The target is a DUF4279 domain-containing protein from Gimesia chilikensis.

Target sequence: MAYFVSRADEAPLDPDRVESILSAGQSIVQWELVSTVPDLQGTCEFRSRMDQIAEVRVFTALISFEGDEDAILEFALWFQSQYDLPLVFGHPAAPAEIELTSIQTVEDLQSAMEDEWG

Starting minibinder: KKLVEELKKTFQDRSDRFNARFVRTILAIASRTADNEEAMEWIREYVGRYFDDAEEFEEYREERKRRRR

Modelled complex:
């Protein structure tokens, strides 16, 4: 699924904060800084509690994903809890983003996706 | 540079089907990285997936509506 995460105010993701969060996350595997590709901050894998994998690419203002949808949703909520500034969750074909600040669980995020997207 | 123009046209032709924030972000990335082959390859693949994913996403929404009704 081609979901993305970005800041609600559309500002760039602070690279120092991203580094701090993703290098220390216990569910994060192999955070790697990428200095050879402009606008790409780095990459990692996120391992969900059910051992599902989301591949994560963090750009200046957007996080993109590949992999298991449930793992992607779990990552989005976890990252929001760590970043501590309002983030949104979106899909390129969806007309609206979902604000993550008030969502507690993957099930709640799925319900919001149903309500907003469909 | 040509890929950036192709992306702009694709998004313009289908602008009512794409999230506006997503479009702005992708075009900004593409413009800043137009001379980097690795970054442009990622964008080409990712945008291609979005066309396929948009159709899959629509089918998923319709299937869920059917189950709820």
């Amino acid at each position: 699924m081609a979901y993305f995460v970005s800041r609600a105010d559309e500002a760039p993701l602070d690279p120092d904060r991203v580094e701090s969060i993703l290098s220390a996350g216990q569910s994060i595997v192999q955070w790697e800084l990428v200095s050879t590709v402009p606008d790409l901050q780095g990459t990692c894998e996120f391992r969900s509690r059910m051992d599902q994998i989301a591949e994560v690419r963090v750009f200046t203002a957007l996080i993109s994903f590949e992999g298991d949808e449930d793992a992607i949703l779990e990552f989005a909520l976890w990252f929001q809890s760590q970043y501590d500034l309002p983030l949104v969750f979106g899909h390129p074909a969806a007309p609206a983003e979902i604000e993550l600040t008030s969502i507690q669980t993957v099930e709640d995020l799925q319900s919001a996706m149903e309500d907003e997207w469909g | 540079k040509k890929l950036v123009e192709e992306l702009k046209k694709t998004f313009q032709d289908r602008s009512d089907r794409f999230n506006a924030r997503f479009v702005r972000t992708i075009l900004a990335i593409a413009s800043r990285t137009a001379d980097n082959e690795e970054a442009m390859e990622w964008i080409r693949e990712y945008v291609g997936r979005y066309f396929d994913d948009a159709e899959e996403f629509e089918e998923y929404r319709e299937e869920r509506k059917r189950r709820r009704r």

Every structure and outcome here is computed by a model, not measured.

Which direction does binding move with p.Asp35Gly in the binder?

Prediction: Nowhere; it stays about flat. The starting design has no reliably modelled placement on the target, and the glycine, in a binder loop, finds no lasting contact. The starting design remains the incumbent, the best so far.

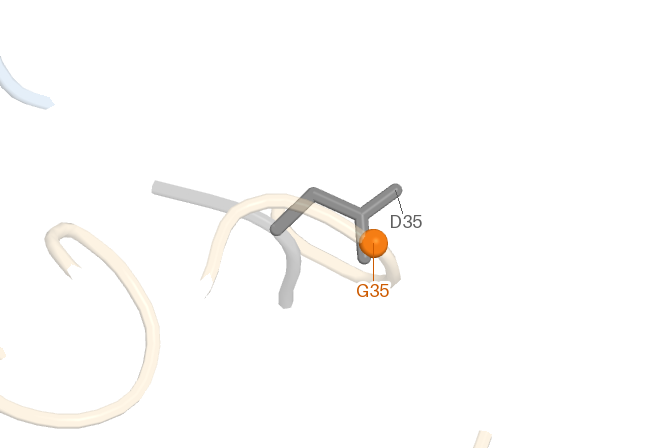
The p.Asp35Gly site has no target residue near enough to draw; close-ups show old side chains in gray, new ones in orange and target residues in blue. Dashes in these pictures mark polar contacts in a single prediction; some don't hold up in repeat predictions, and the text doesn't count them.

Is the design a worse binder than the incumbent after p.Phe18Leu and p.Phe51Leu?

Prediction: No, it binds better. The binder now settles into a defined position, although its loop residue Leu18 only grazes target Pro92 and Leu51, in helix 3, has no consistent partner. These sparse contacts don't explain the gain. Both leucines carry forward.

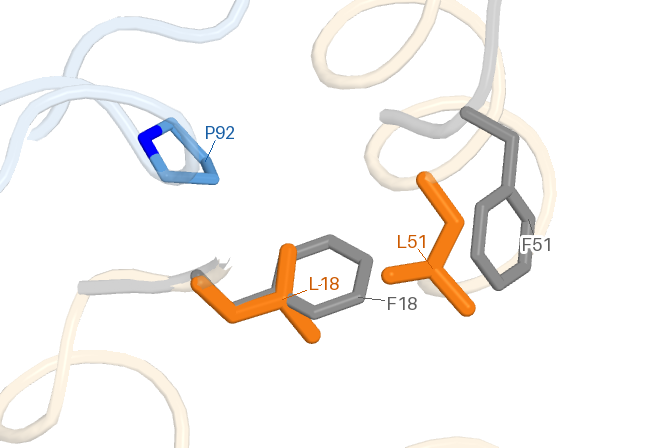
The substitutions p.Phe18Leu and p.Phe51Leu, with target Pro92.

What is the verdict on p.Thr25Phe, p.Arg32Lys and p.Asp53Ser: tighter, looser or the same?

Prediction: Tighter. In binder helix 2, Thr25 rested against target Leu62, while the larger Phe25 reaches Phe59 too. Lys32 keeps the arginine's salt bridge to target Asp39 and adds contact with Pro38. In helix 3, Ser53 trades the aspartate's packing against target Ala2 for hydrogen bonds to that residue's backbone and to His91.

Fuller hydrophobic coverage and new hydrogen bonds plausibly outweigh some packing lost elsewhere, though the credit can't be divided. All three are kept.

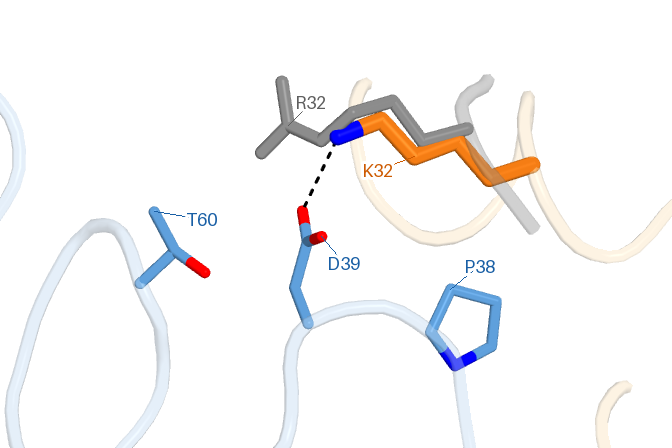
The substitution p.Arg32Lys, with target Pro38, Asp39 and Thr60.

Do p.Asn19Leu, p.Arg21Glu, p.Arg61Glu and p.Arg64Leu raise binding?

Prediction: They don't; they lower it sharply, and the model can no longer place the binder reliably. In the incumbent, loop residue Asn19 hydrogen-bonds to target Pro92, Ala94 and Glu97. Arg21, in helix 2, bonds to target Ser6 and the backbone of Arg7 and Ala8, and pairs with Glu97. In helix 3, Arg61 bonds to the backbone of target Trp117, while Arg64 is peripheral.

Leucine's side chain cannot hydrogen-bond, and Glu21 would face the target's acidic Glu10 and Glu97. Either could contribute to the loss. The incumbent stays.

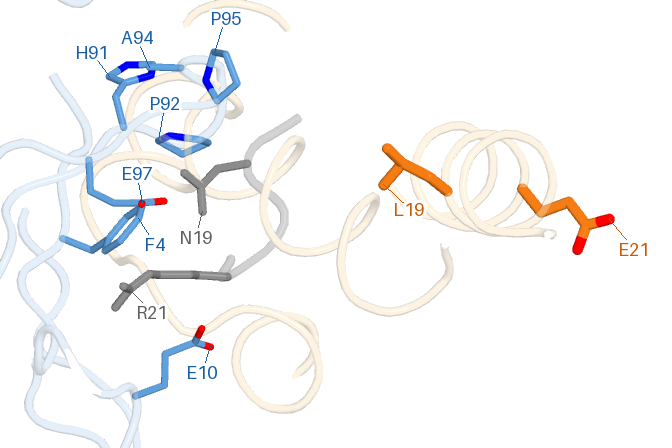
The substitutions p.Arg21Glu and p.Asn19Leu, laid onto the earlier design's pose, with target residues including Phe4, Glu10, Pro92 and Glu97.

Which way does binding move with p.Asn19Asp, p.Arg21Leu, p.Arg24Leu and p.Phe57Tyr?

Prediction: Steeply downward, again with no dependable placement. Binder Arg21 and Arg24 had formed salt bridges with target Glu97 and Glu10, respectively. Leucines can form neither, and Asp19 would bring negative charge near Glu97. Tyr57 adds a hydroxyl to a helix 3 ring that nestled against target His91, Ala93, Ala94 and Trp117. Lost charge pairing is a plausible cause, but it isn't isolated. The variant is dropped.

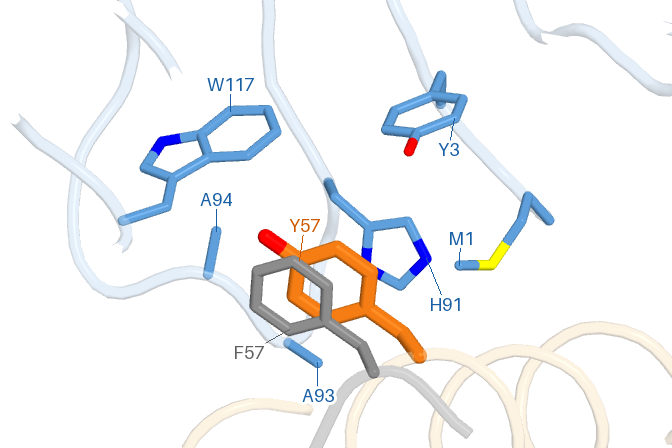
The substitution p.Phe57Tyr, with target residues including His91, Ala93, Ala94 and Trp117.

Does p.Tyr50Trp leave a worse binder than the incumbent?

Prediction: No, it binds about the same. In binder helix 3, Tyr50 lay against target Ala2 and Pro92 and hydrogen-bonded to the backbone of Phe65. Tryptophan retains only the Pro92 contact, suggesting that the hydrogen bond is dispensable. Tyrosine stays for now.

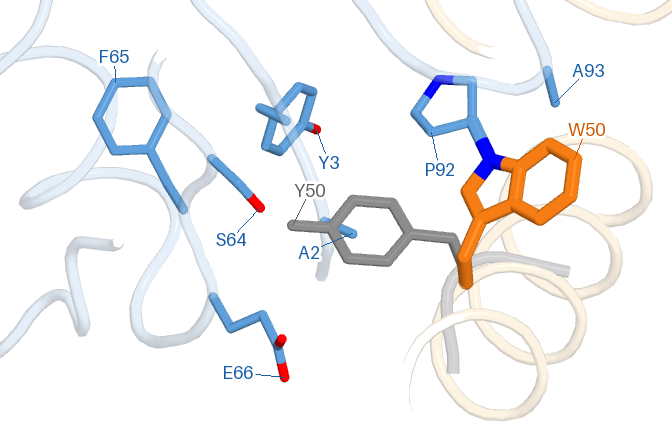
The substitution p.Tyr50Trp, with target residues including Ala2, Phe65 and Pro92.

Is binding tighter, looser or the same with p.Arg24Glu, p.Ala39Met, p.Ile43Asp and p.Phe57Leu?

Prediction: Far looser, with no clear bound position. Binder Glu24 would face target Glu10, the arginine's former partner. In helix 3, Ala39 sat against target Val37 and Ile43 brushed it, so methionine may crowd that nonpolar spot and aspartate may suit it poorly. Leu57 gives up the aromatic ring beside target His91 and Trp117. Any of these could hurt, and none is kept.

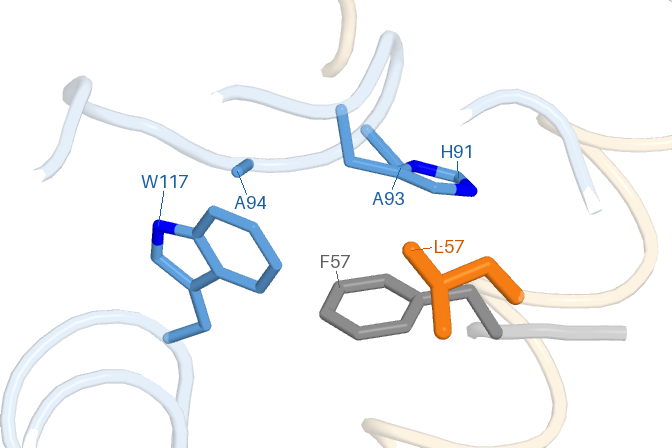
The substitution p.Phe57Leu, with target His91, Ala93, Ala94 and Trp117.

Do p.Asn36Asp, p.Met40Ala, p.Tyr50Trp and p.Tyr60Glu raise binding?

Prediction: They do. Binder positions 36, in a loop, and 40 and 60, in helix 3, have no lasting target contact before or after. Trp50 again gives up the bond to target Phe65, but now spreads across Ala2, Phe4, Ser64 and Pro92, while binder Phe22 leaves Phe4. Tryptophan alone made little difference, so the other substitutions probably contribute, perhaps by changing how the binder sits. All four join the incumbent.

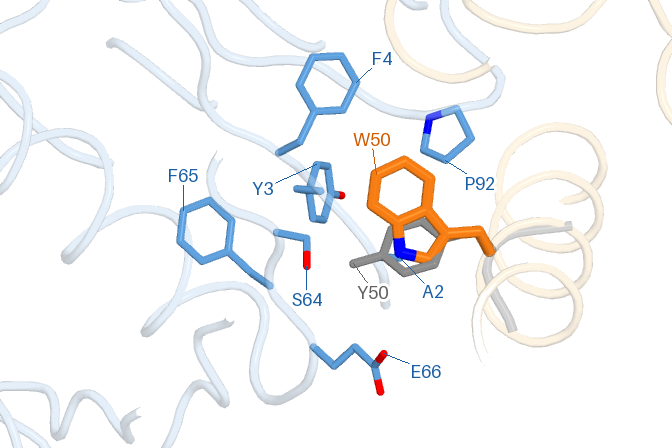
The substitution p.Tyr50Trp, with target residues including Ala2, Phe4, Ser64 and Pro92.

Where does binding go with p.Glu58Leu?

Prediction: Nowhere; it stays roughly level. Either side chain at this helix 3 position leans on target Ala93, and binder Trp42 picks up target Leu40. A neighbor as small as alanine may offer leucine little extra surface to bury. Glutamate stays.

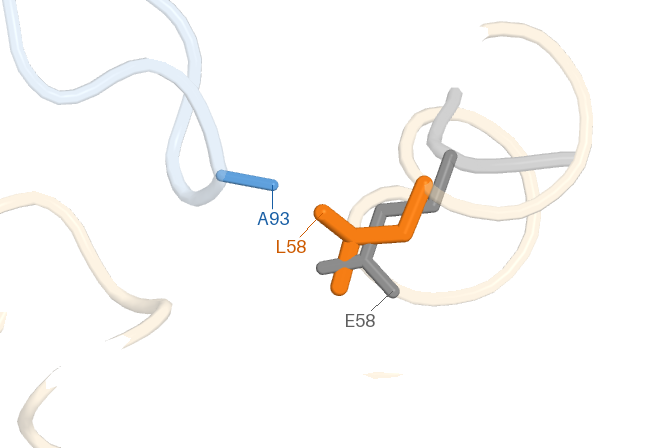
The substitution p.Glu58Leu, with target Ala93.

Is the binder worse than the incumbent after p.Trp50Leu?

Prediction: No, it binds better. Leucine gives up the tryptophan's contacts with target Ala2, Phe4, Ser64 and Pro92 and rests against Glu66. Binder Arg49 stops packing against Glu66, while binder Tyr46 gains packing against target Ser64. The smaller side chain may let helix 3 seat more comfortably, even while touching less itself. Leu50 carries forward.

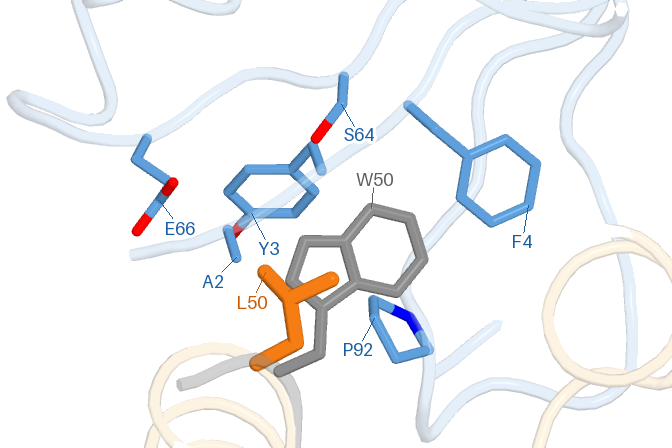
The substitution p.Trp50Leu, with target residues including Ala2, Ser64, Glu66 and Pro92.

What is the verdict on p.Arg24Glu and p.Arg49Leu: tighter, looser or unchanged?

Prediction: Looser. Binder Glu24 loses the arginine's salt bridge to target Glu10, and nearby Arg21 loses its own to Glu97. In helix 3, Leu49 removes a positive charge close to target Arg57 but also forfeits the bridge to Glu66. The lost charge pairs seem to outweigh that relief and the new packing by binder Phe22 and Tyr46. Both arginines stay.

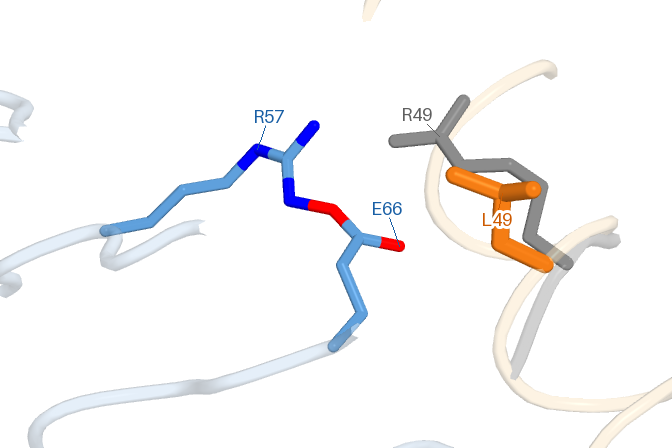
The substitution p.Arg49Leu, with target Arg57 and Glu66.

Do p.Ile43Ala and p.Arg49Tyr raise binding?

Prediction: They don't; they lower it greatly. Binder Tyr49 touches target Glu66 and hydrogen-bonds to the backbone of Met1, but cannot form the salt bridge. Ala43 loses isoleucine's light touch on target Val37. Binder Ala39, Trp42 and Tyr46 also lose packing against target Val37, Thr36 and Ser64, respectively, suggesting that this stretch of helix 3 sits less snugly. The incumbent holds.

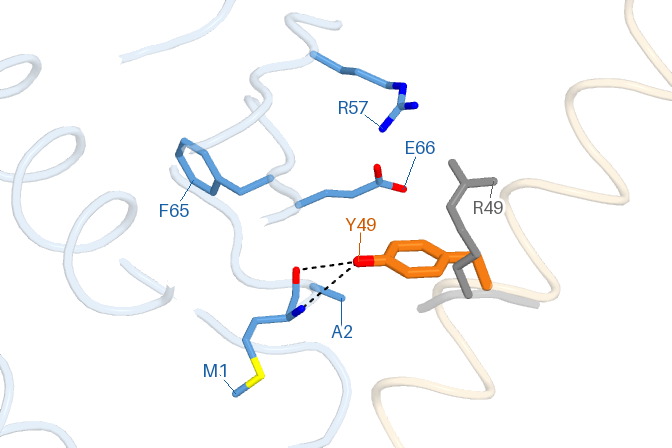
The substitution p.Arg49Tyr, with target residues including Met1, Arg57 and Glu66.

Which direction does binding take with p.Leu3Arg, p.Thr10Ile and p.Arg44Ala?

Prediction: Downward. Binder positions 3 and 10, in helix 1, and 44, in helix 3, have no consistent target partner in either design, so contacts don't explain the decline. An effect on the binder's own fold is possible. The variant is set aside.

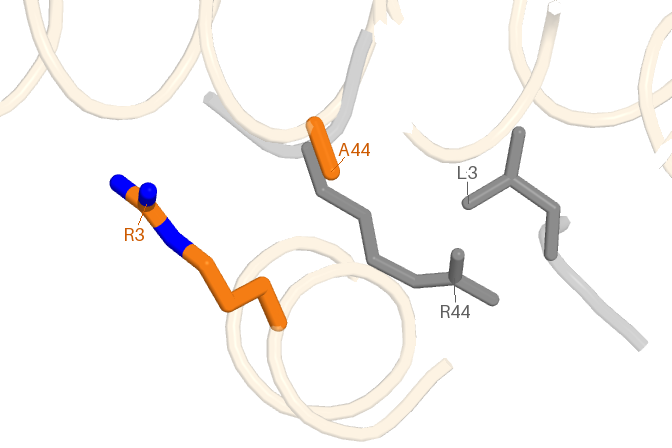
The substitutions p.Leu3Arg and p.Arg44Ala, with the old binder laid onto the new pose and no target residue near enough to draw.

Do p.Tyr46Ala, p.Leu50Phe, p.Phe57Val and p.Arg68Glu leave a worse binder than the incumbent?

Prediction: Yes, it binds far worse. All four lie in binder helix 3. Tyr46 covered target Phe59 and hydrogen-bonded to Ser64, whereas alanine just grazes Met1. Val57 only skims target His91, abandoning Ala93, Ala94 and Trp117. Phe50 touches target Pro92 instead of Glu66, and Glu68 loses faint contact with target Glu114 and Gly118. Shrinking two well-packed aromatics is a likely cause, though neither is isolated here. Nothing carries forward.

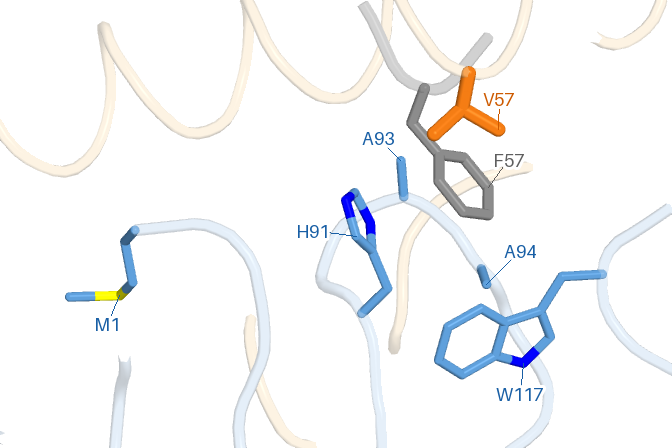
The substitution p.Phe57Val, with target residues including His91, Ala93, Ala94 and Trp117.

Is binding tighter, looser or the same with p.Tyr46Glu?

Prediction: Much looser. Binder Glu46 gains a salt bridge to target Arg57, but sits near the like-charged Glu66 and loses the tyrosine's hold on Phe59 and Ser64. Binder Ile29, Ala39 and Trp42 also lose packing along the target loop from Thr36 to Asp39. A new salt bridge apparently cannot replace a well-seated ring and its hydroxyl. Tyr46 stays.

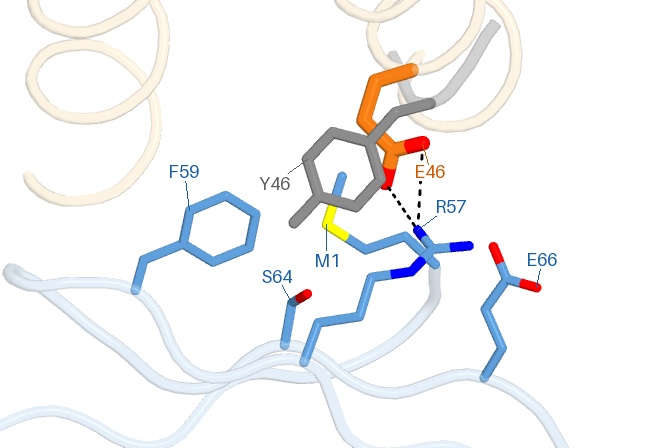
The substitution p.Tyr46Glu, with target residues including Arg57, Phe59, Ser64 and Glu66.

Does p.Lys65Gln raise binding?

Prediction: It doesn't; binding is about flat. Near the end of binder helix 3, lysine and glutamine both just brush target Gly118, so the charge seems to matter little. The incumbent keeps lysine.

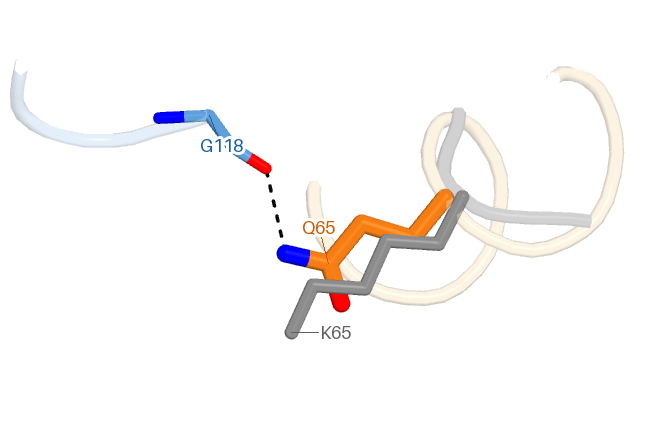
The substitution p.Lys65Gln, with target Gly118.

Which way does binding move with p.Lys1Ser?

Prediction: Upward. Neither residue at the binder's N-terminus holds a contact with the target, leaving the gain unexplained by contacts. Ser1 is kept.

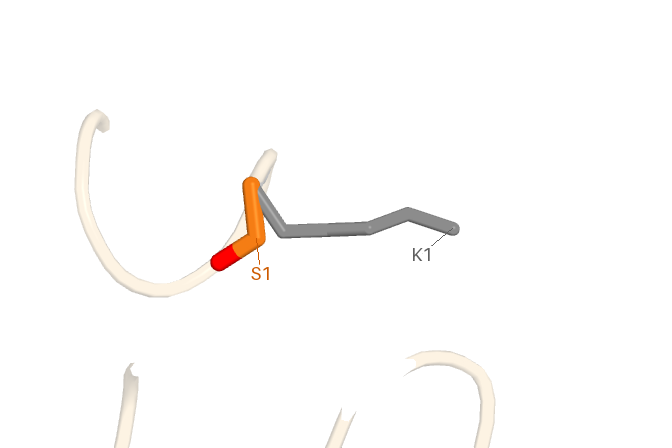
The substitution p.Lys1Ser, with no target residue near enough to draw.

This variant is the overall best, with a confidently modelled interface and far better predicted binding than the start. Its net substitutions are p.Lys1Ser, p.Phe18Leu, p.Thr25Phe, p.Arg32Lys, p.Asn36Asp, p.Met40Ala, p.Tyr50Leu, p.Phe51Leu, p.Asp53Ser and p.Tyr60Glu.

Final sequence: SKLVEELKKTFQDRSDRLNARFVRFILAIASKTADDEEAAEWIREYVGRLLDSAEEFEEEREERKRRRR

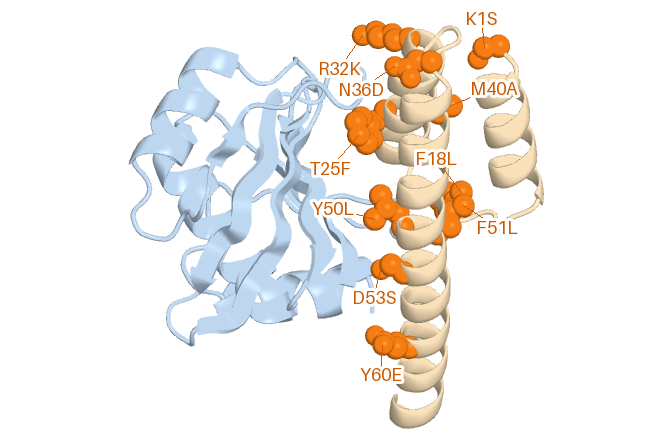
The whole final complex, with the target pale blue, the binder pale orange and side chains that differ from the start as orange spheres.

For this target, the predictions favor aromatic packing flanked by polar anchors. Binder Phe25, Ile29, Trp42 and Tyr46 gather around target Phe59, with Tyr46 also hydrogen-bonding to Ser64. Binder Phe57 lies against target His91, Ala93, Ala94 and Trp117, while nonpolar Ala39 and Ile43 meet target Val37. At binder position 50, leucine is preferred to tryptophan.

The favored polar contacts put positive side chains opposite the target's acids: binder Arg21 with Glu97, Arg24 with Glu10, Lys32 with Asp39 and Arg49 with Glu66. Binder Asn19 adds hydrogen bonds around target Pro92 to Glu97, Ser53 to target Ala2 and His91, and Arg61 to the backbone of target Trp117.

The clearest thing to avoid is trading binder Tyr46 for an acid. The predictions also disfavor replacing Asn19, removing or reversing the charges at 21, 24 and 49, and shrinking Ile43 or Phe57, though that evidence comes from combined substitutions. Positions away from the interface can move predicted binding either way, so they deserve checking too.